# Designing a minibinder for the McjB C-terminal domain

The target is the Microcin J25-processing protein McjB C-terminal domain-containing protein from Actinomycetes.

Target sequence: MNRPLDAARPRLSPRRRLPARTAVAAACLLARLSPRHLRAVLSLLRRGARPATHDQALAARRDVTATSTLCAGRYCLQRSLAVVLLCRLRGTWPAWCTGVRMPPFAAHAWVEVDGRPVGEPEDVATYHVLITVPPK

Starting binder sequence: GKKKRSLSVNFEPRPKGGGDEYEFNVFIEFENDEDSVEVHMGLRSPNLEEALSEIRFWSELLIEFFRELGYTKVVKFEITVTKED

This is the structural model for those sequences.
């Protein structure tokens, strides 16, 4: 029997895994900040980065979720921050977003490129964005 | 008294685990001159400190959101925490 096509996610090489783990660790620290302070810190970290392409943001998202079960699950705040930070380590910046939806009321955090959420269900496009740190 | 409306938000920022978790129920009541709105935020987490940080983040975001809607007063902020087996 050949290997299953839906086998577990490929193991990341050490060269990809270490930066992704670092980004996740830093994201977890940043997630402890208030929204106002977080916006300020992200605006500072954004300096000097080029706008990310959709493929770059998606690749970062896949690396984050491959190295962290927390970020693979429902930890949207930490995941979105880790994606942004990993993109930053790679010289780019996607738009970081958080916002709300009604009805039913929900809150979420994600990243966008060219106004499109990256790696998210389609309903995320219906959220009202409350805070964003877009590329410059 | 003022007319009161209620909204419920279910946050599950962490997957439901097979072990012990704390259950948080947060109630925030926002008020303007004419009415009030109470928001219920529910969250489960095995880690008390991370959960409190997350509640702070989302509570502050909600406070800003309702302030922009004209609800400038927070008249209740209540957190209950229980531990599930």
């Amino acid at each position: 029997m050949n290997r299953p096509l839906d086998a577990a996610r490929p193991r990341l090489s050490p060269r990809r895994r270490l930066p992704a783990r670092t980004a996740v660790a830093a994201a977890c620290l940043l997630a402890r900040l208030s929204p106002r302070h977080l916006r300020a810190v992200l605006s500072l970290l954004r300096r000097g980065a080029r706008p990310a392409t959709h493929d770059q943001a998606l690749a970062a998202r896949r690396d984050v979720t491959a190295t962290s079960t927390l970020c693979a699950g429902r930890y949207c705040l930490q995941r979105s921050l880790a994606v942004v930070l990993l993109c930053r380590l790679r010289g780019t910046w996607p738009a970081w977003c958080t916002g709300v939806r009604m009805p039913p009321f929900a809150a979420h955090a994600w990243v966008e490129v060219d106004g499109r959420p990256v790696g998210e269900p389609e309903d995320v496009a219906t959220y009202h964005v409350l805070i964003t740190v877009p590329p410059k | 008294g003022k007319k009161k409306r209620s909204l419920s938000v279910n946050f599950e920022p962490r997957p439901k685990g097979g072990g012990d978790e704390y259950e948080f129920n947060v109630f925030i009541e926002f008020e303007n001159d004419e009415d009030s709105v109470e928001v219920h935020m529910g969250l489960r987490s095995p880690n008390l400190e991370e959960a409190l940080s997350e509640i702070r983040f989302w509570s502050e975001l909600l406070i800003e959101f309702f302030r922009e809607l004209g609800y400038t007063k927070v008249v209740k902020f209540e957190i209950t925490v229980t531990k599930e087996d």

All structures and binding outcomes here are computed predictions, with no laboratory measurement behind them.

## The binder's helix and strands

Q: What happens when W58F puts a smaller aromatic ring on the binder's helix?

A: The design ranks worse, so the starting sequence remains the incumbent, the best design so far. W58 rests against the target's C76, A107 and H108, and phenylalanine keeps these partners while adding L77.

Other contacts rearrange. Binder F11 leaves target A107, and binder R14 loses its hydrogen bond and packing with target Y75. Binder S45 now bonds to Y75, and binder E50 meets target C28 and L70. The larger indole may hold the binder in a position that suits its other contacts.

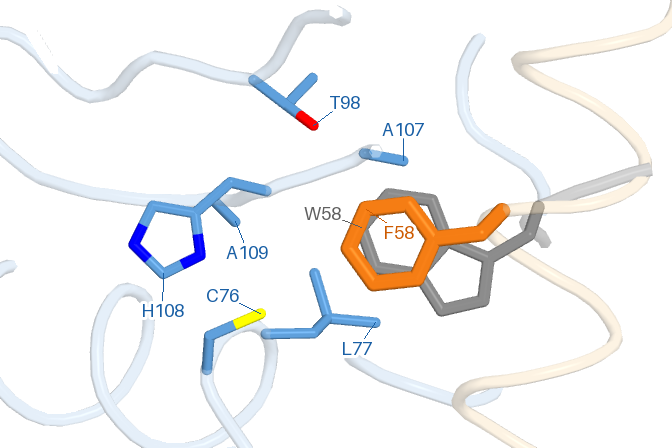
W58F is shown near target C76, L77, A107 and H108, with the old side chain gray, the new one orange and target residues blue. Each close-up shows one of several predicted models, with close polar atoms joined by dashes; a bond that most other predictions lack is treated as absent in the text.

Q: How does V9L, which lengthens a side chain on the binder's first strand, affect the design?

A: Predicted affinity rises, and V9L is carried forward in the new incumbent. Valine contacts the target's F105, while leucine reaches both F105 and M102. These are nonpolar loop residues, so the extra carbon probably helps by covering more hydrophobic surface.

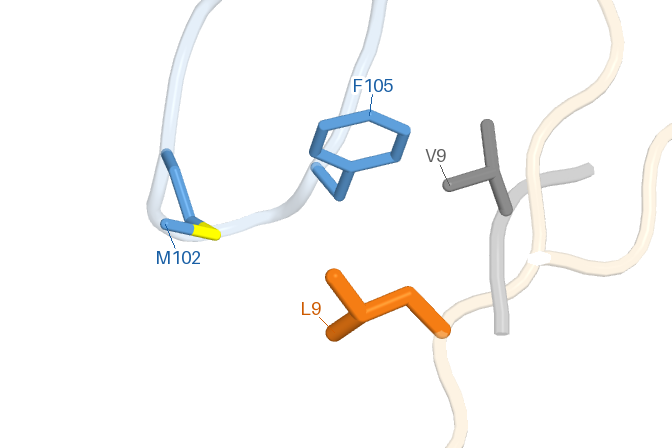
An overlay shows V9L beside target M102 and F105.

Q: What does F27Y do by adding a hydroxyl on the binder's second strand?

A: The swap is predicted to be neutral and is not kept. Neither ring has a consistent contact with the target, which likely explains why the added polar group matters so little.

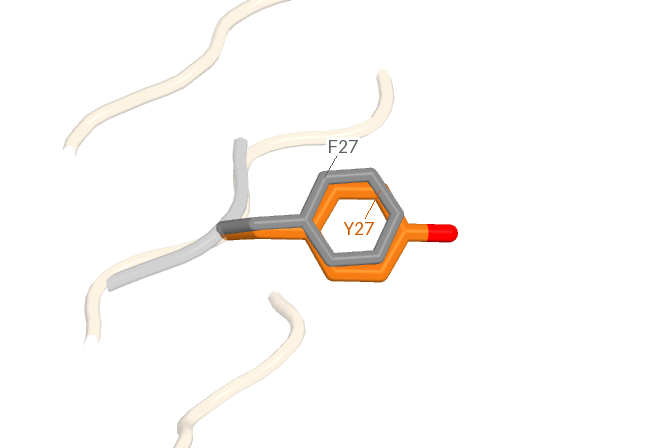
F27Y is shown with no target residue near enough to draw.

## The helix face and the loop beside target R74

Q: How does the binder fare with R14I/K16R/L61E, which alters its loop and puts an acid on its helix?

A: The modelled interaction gets far weaker, and the swaps are dropped. No reliable bound arrangement emerges, so only the old contacts offer clues. In the incumbent, R14 hydrogen-bonds to target Y75 and lies against both Y75 and the like-charged R74, which binder K16 only grazes. Binder L61 sits on target L130 and I131.

Isoleucine cannot make arginine's side-chain hydrogen bond, and glutamate brings a charge to a hydrophobic patch. Either could be costly, but this trial cannot separate the swaps.

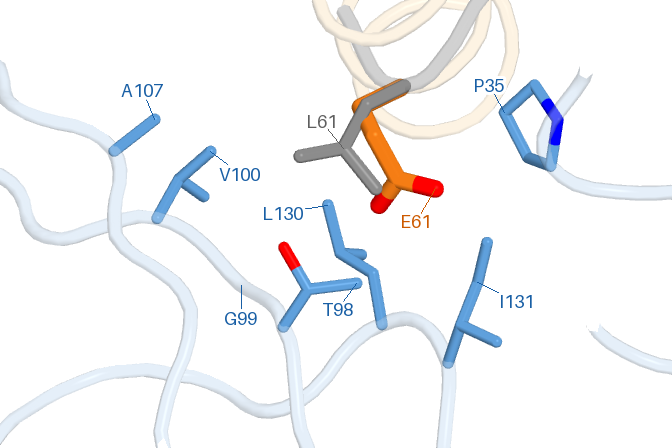
An overlay shows L61E among target T98, V100, L130 and I131.

Q: What follows from F57N, which trades a ring on the binder's helix for a small amide?

A: Predicted affinity falls steeply, and the incumbent keeps F57. Its ring nestles among the target's P35, L38, L77, W96 and T98, a largely nonpolar pocket. The variant cannot be placed on the target with confidence. Asparagine would probably leave much of the pocket empty while offering polar atoms few partners.

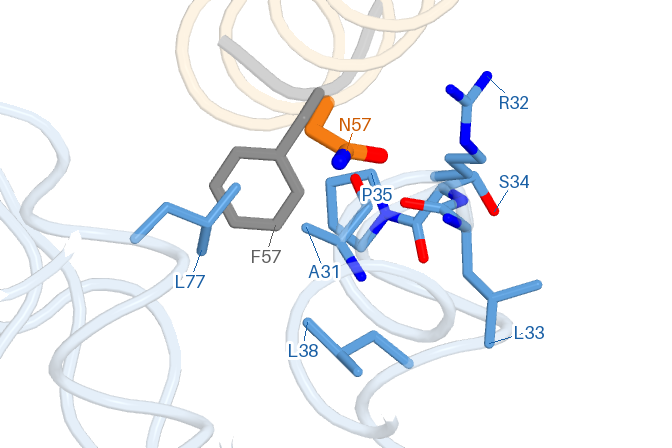
An overlay shows F57N near target P35, L38 and L77.

Q: Farther along the binder's helix, what is the effect of F65Y?

A: It is predicted to be strongly deleterious, so the incumbent stands. F65 contacts the target's V100, M102, H128 and L130. Tyrosine keeps all but M102, and elsewhere the backbone hydrogen bond between binder P15 and target R74 disappears. In this sequence, accommodating the hydroxyl may disturb how the binder sits, although these modest changes do not fully explain so large a drop.

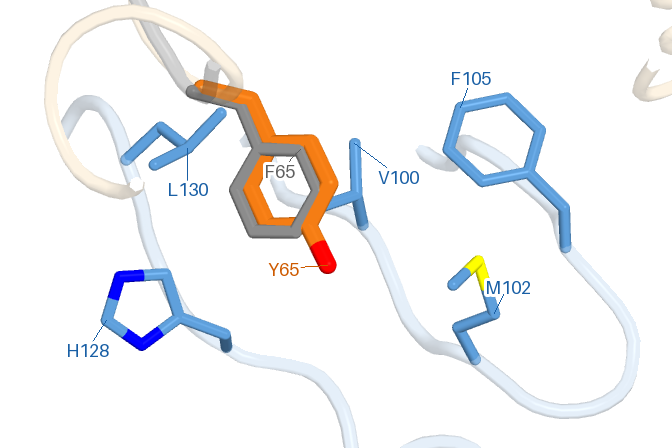
F65Y appears with target V100, M102, F105, H128 and L130.

## Contacts across the strands, loop and helix

Q: Where does F11L/R44K/E50K, with swaps on the binder's first strand, third strand and helix, place the design?

A: It ranks far worse and is set aside. Binder F11 lies across target F105, A106 and A107, whereas leucine only brushes A107. Binder position 44 stays in marginal contact with target R74. Binder E50 skims target R32, Y75 and Q78, and the lysine that replaces it settles against Y75.

Meanwhile binder R14 loses its hold on Y75, and binder W58 leaves target C76. Both the missing ring and the charge reversal near a target arginine are plausible causes, and neither is isolated.

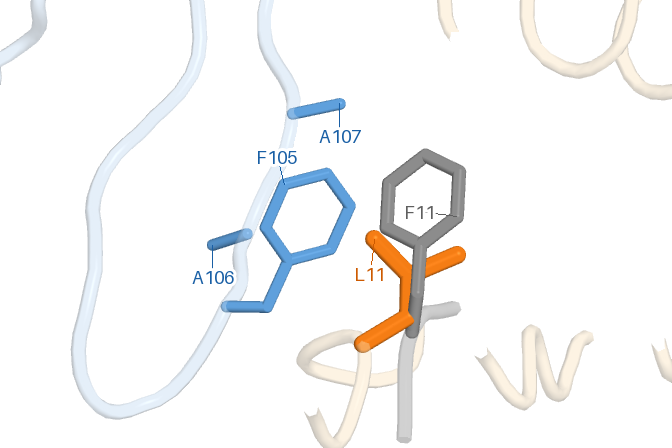
F11L is drawn beside target F105, A106 and A107.

Q: What comes of P13I/F57M/E68V, which changes the binder's loop and helix together?

A: The modelled interaction becomes much weaker, and none of the swaps is kept. In the incumbent, P13 lightly touches target C76 and E68 lightly touches target L130, while F57 fills its pocket. The variant has no trustworthy pose. Replacing a flat, rigid ring with flexible methionine is a reasonable suspect, but removing a loop proline could matter too.

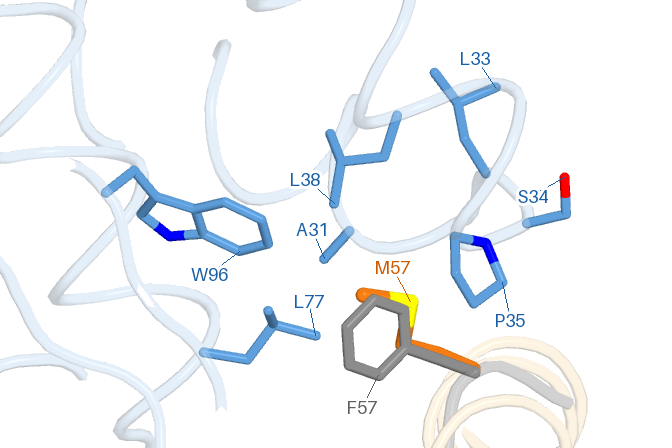
F57M is shown among target P35, L38, L77 and W96.

Q: And with that methionine in different company, as F11L/E49D/F57M?

A: Predicted affinity again falls sharply, leaving the incumbent in place. The complex is too uncertain to show new contacts. The swaps remove the binder's rings from both the target's F105–A107 stretch and its P35 pocket, and shorten a helix acid that just reaches target R32. Lost aromatic packing is a likely explanation, though no single swap can be blamed.

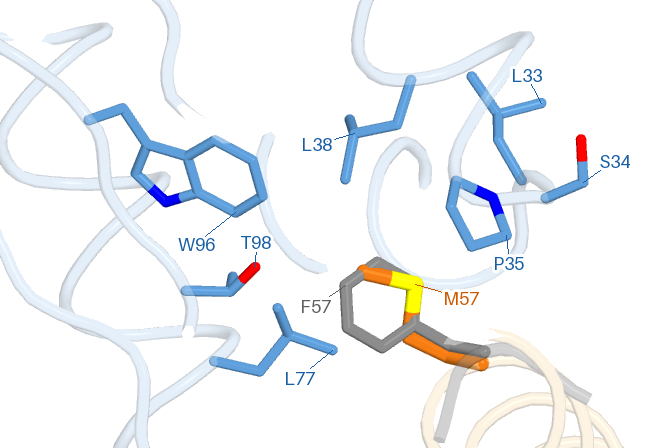
F57M appears with target P35, L38, L77, W96 and T98.

Q: What does E68V do alone on the binder's helix?

A: It is predicted to be harmless, but brings no gain and is not adopted. Glutamate's faint contact with target L130 goes, valine finds no lasting partner, and binder F11 slips off target A106. This suggests that the drop with P13I/F57M/E68V comes from the other swaps or from the combination.

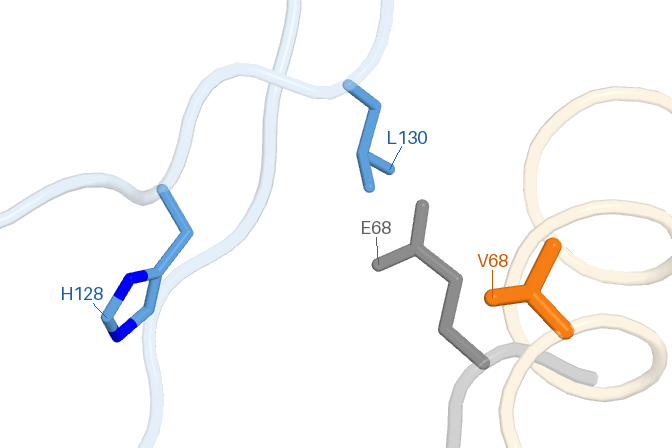
E68V is drawn near target H128 and L130.

Q: How does the design respond to P13A in the binder's loop?

A: The modelled interaction gets weaker, so proline stays. P13 only grazes target C76, and alanine has no persistent contact, but the neighbouring residues move. Binder F11 loses target F105 and A106, binder L9 picks up A106 and A107, and binder P15 loses its backbone hydrogen bond to target R74. Proline restricts the backbone, so it may contribute by holding the loop and adjoining strand in shape.

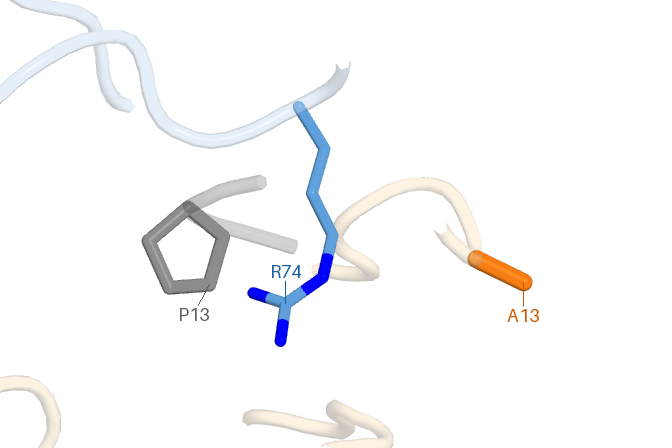
An overlay shows P13A with target R74.

## Aromatic positions on the helix and their neighbours

Q: What is the result of F66R, which replaces a ring on the binder's helix with a positive charge?

A: The swap is predicted to be harmful and is discarded. F66 leans on target F105, whereas arginine makes no stable contact, and the binder shifts. Its L7 moves onto F105 and its L9 onto target A106 and A107. Its F11 gives up F105 and A106, and its P15 no longer bonds to target R74. F66 seems to belong to a hydrophobic cluster around F105 that a charged side chain serves poorly.

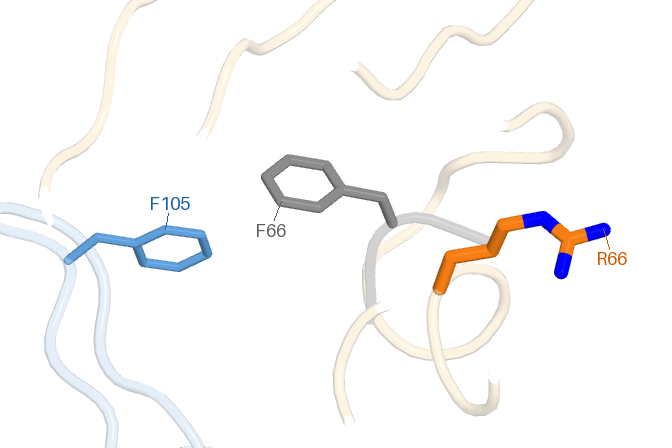
F66R is shown beside target F105.

Q: How does the larger ring of F57W fare on the binder's helix?

A: The design ranks far worse, and F57 is retained. Tryptophan keeps the contacts with target P35, L38, L77, W96 and T98, and adds a hydrogen bond to the backbone of target L33. The contacts therefore do not explain the result. Taken with F57N, it suggests a pocket matched to phenylalanine's size and shape, where a bulkier ring may cause strain.

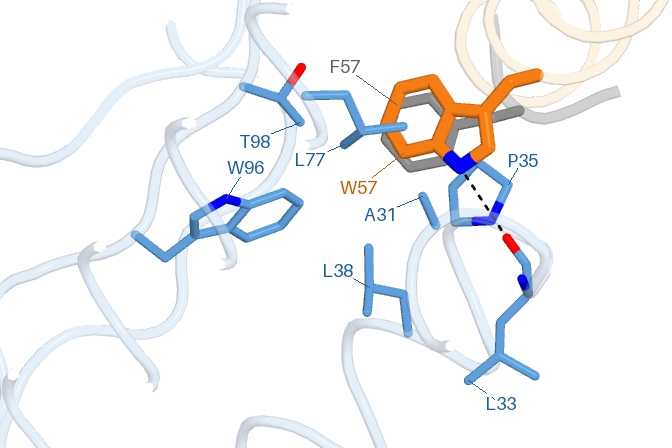
F57W appears among target L33, P35, L38, L77 and W96.

Q: What happens with P15L/E60D/F65V, which replaces a proline in the binder's loop and shortens two helix side chains?

A: Predicted affinity falls a long way, and the incumbent is unchanged. Before the swaps, binder P15 rests on target R74 and bonds to it through the backbone, binder E60 touches target P35, and binder F65 covers target V100, M102, H128 and L130. Afterwards no dependable pose is found. Smaller side chains may fall short of their partners and the loop may change shape, but the contributions cannot be told apart.

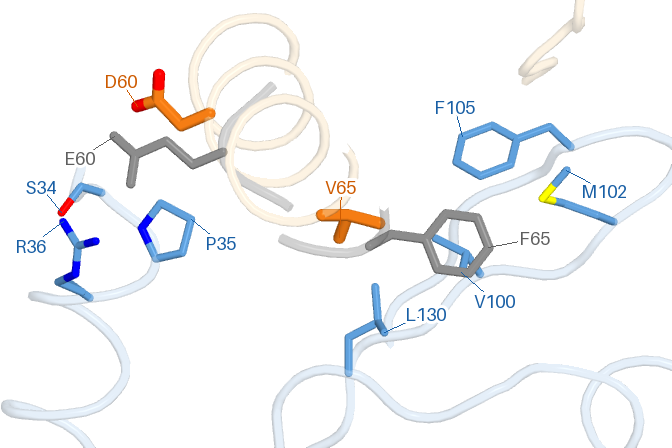
F65V and E60D are drawn with target S34, P35, V100, M102 and L130.

Q: What difference does R56N make by removing a charge from the binder's helix?

A: Predicted affinity is about the same, and the swap is not carried forward. Arginine makes only glancing contact with target R32 and S34, and asparagine still brushes S34. The position appears peripheral, even though it adjoins the sensitive F57.

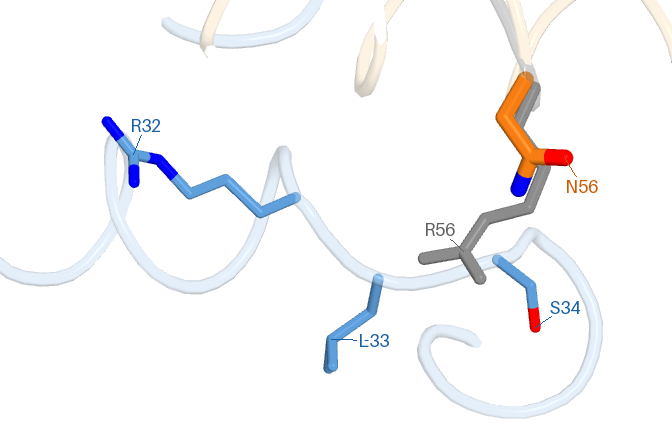
R56N is shown near target R32, L33 and S34.

Q: How does S45G/E64L/F65Y, with a glycine on the binder's third strand and adjacent swaps on its helix, compare with the incumbent?

A: The modelled interaction gets stronger, and all three swaps join V9L in the new incumbent. Position 45 has no regular target contact before or after. E64 has none either, but leucine there reaches target I131. Y65 keeps target V100, H128 and L130, and touches F105 in place of M102.

Since F65Y alone is predicted to be strongly deleterious, its effect evidently depends on its company. New hydrophobic packing by L64 may offset the cost or help seat the tyrosine differently. Still, neither E64L nor S45G is tested alone, so the gain belongs to the set.

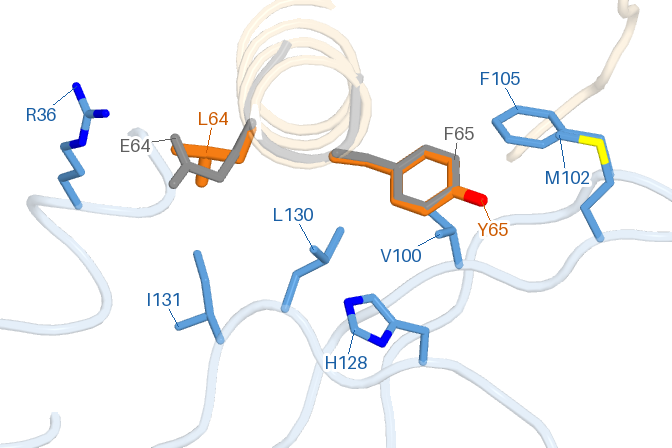
F65Y and E64L appear with target V100, F105, H128, L130 and I131.

Q: On this incumbent, what does the helix swap W58F do?

A: It is predicted to be very harmful, and W58 stays. As before, phenylalanine keeps target C76, A107 and H108 and adds L77, while other contacts reorganize. Binder P46 meets target Y75, binder N47 makes a backbone hydrogen bond to it, and binder E50 reaches target C28. Binder F11 leaves target F105, and binder R14 moves away from the like-charged target R74 but loses its bond to Y75.

Both W58F trials disturb F11 and R14, supporting the inference that tryptophan helps position the binder as a whole.

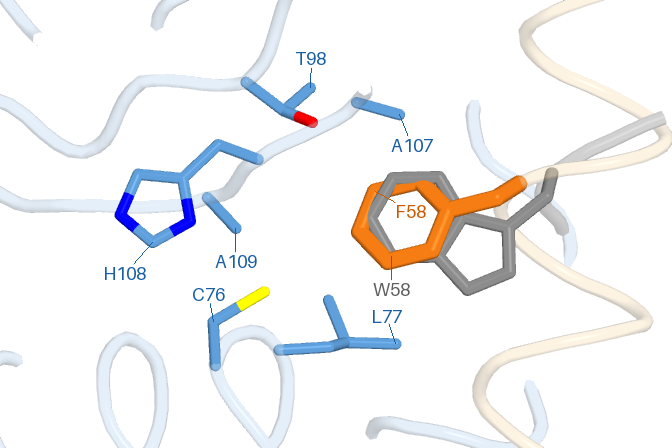
W58F is drawn among target C76, L77, A107 and H108.

## The whole interface

The best design overall carries V9L/S45G/E64L/F65Y. It ranks far better than the start, and its interface is predicted with confidence.

Final binder sequence: GKKKRSLSLNFEPRPKGGGDEYEFNVFIEFENDEDSVEVHMGLRGPNLEEALSEIRFWSELLILYFRELGYTKVVKFEITVTKED

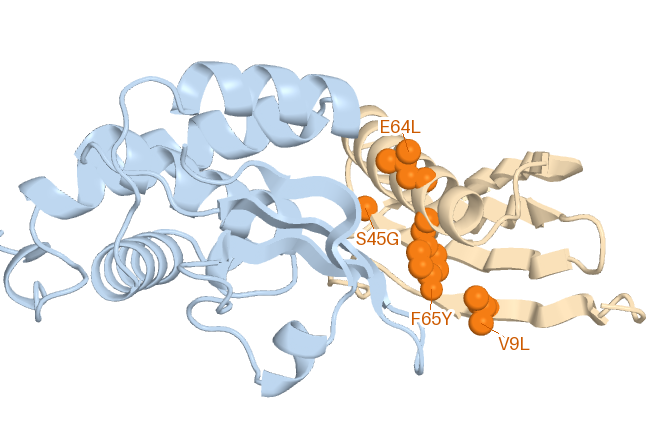
The final complex is shown with the target pale blue, the binder pale orange and side chains that differ from the start as orange spheres.

The predictions favor a binder helix with a closely fitted hydrophobic face. They prefer phenylalanine at 57, against target P35, L38, L77 and W96, and tryptophan at 58, against target C76, A107 and H108. Binder L61 and L64 cover the patch around target I131. Position 65 carries an aromatic ring over target V100, H128 and L130, with tyrosine favored only alongside S45G/E64L.

Around target F105, the predictions favor sizeable nonpolar side chains: leucine over valine at binder position 9 and phenylalanine over arginine at 66, with F11 and L62 completing the cluster. The preferred binder loop keeps P13, with R14 and P15 hydrogen-bonded to target Y75 and R74. In the final model, binder D20 and E49 also form salt bridges with target R74 and R32, although neither is tested alone.

The changes to avoid are a small polar residue or a bulkier ring at 57, a smaller ring at 58, alanine at 13, and probably charges on the hydrophobic face. The swaps tried at the binder's peripheral positions 27, 56 and 68 leave predicted affinity about where it is.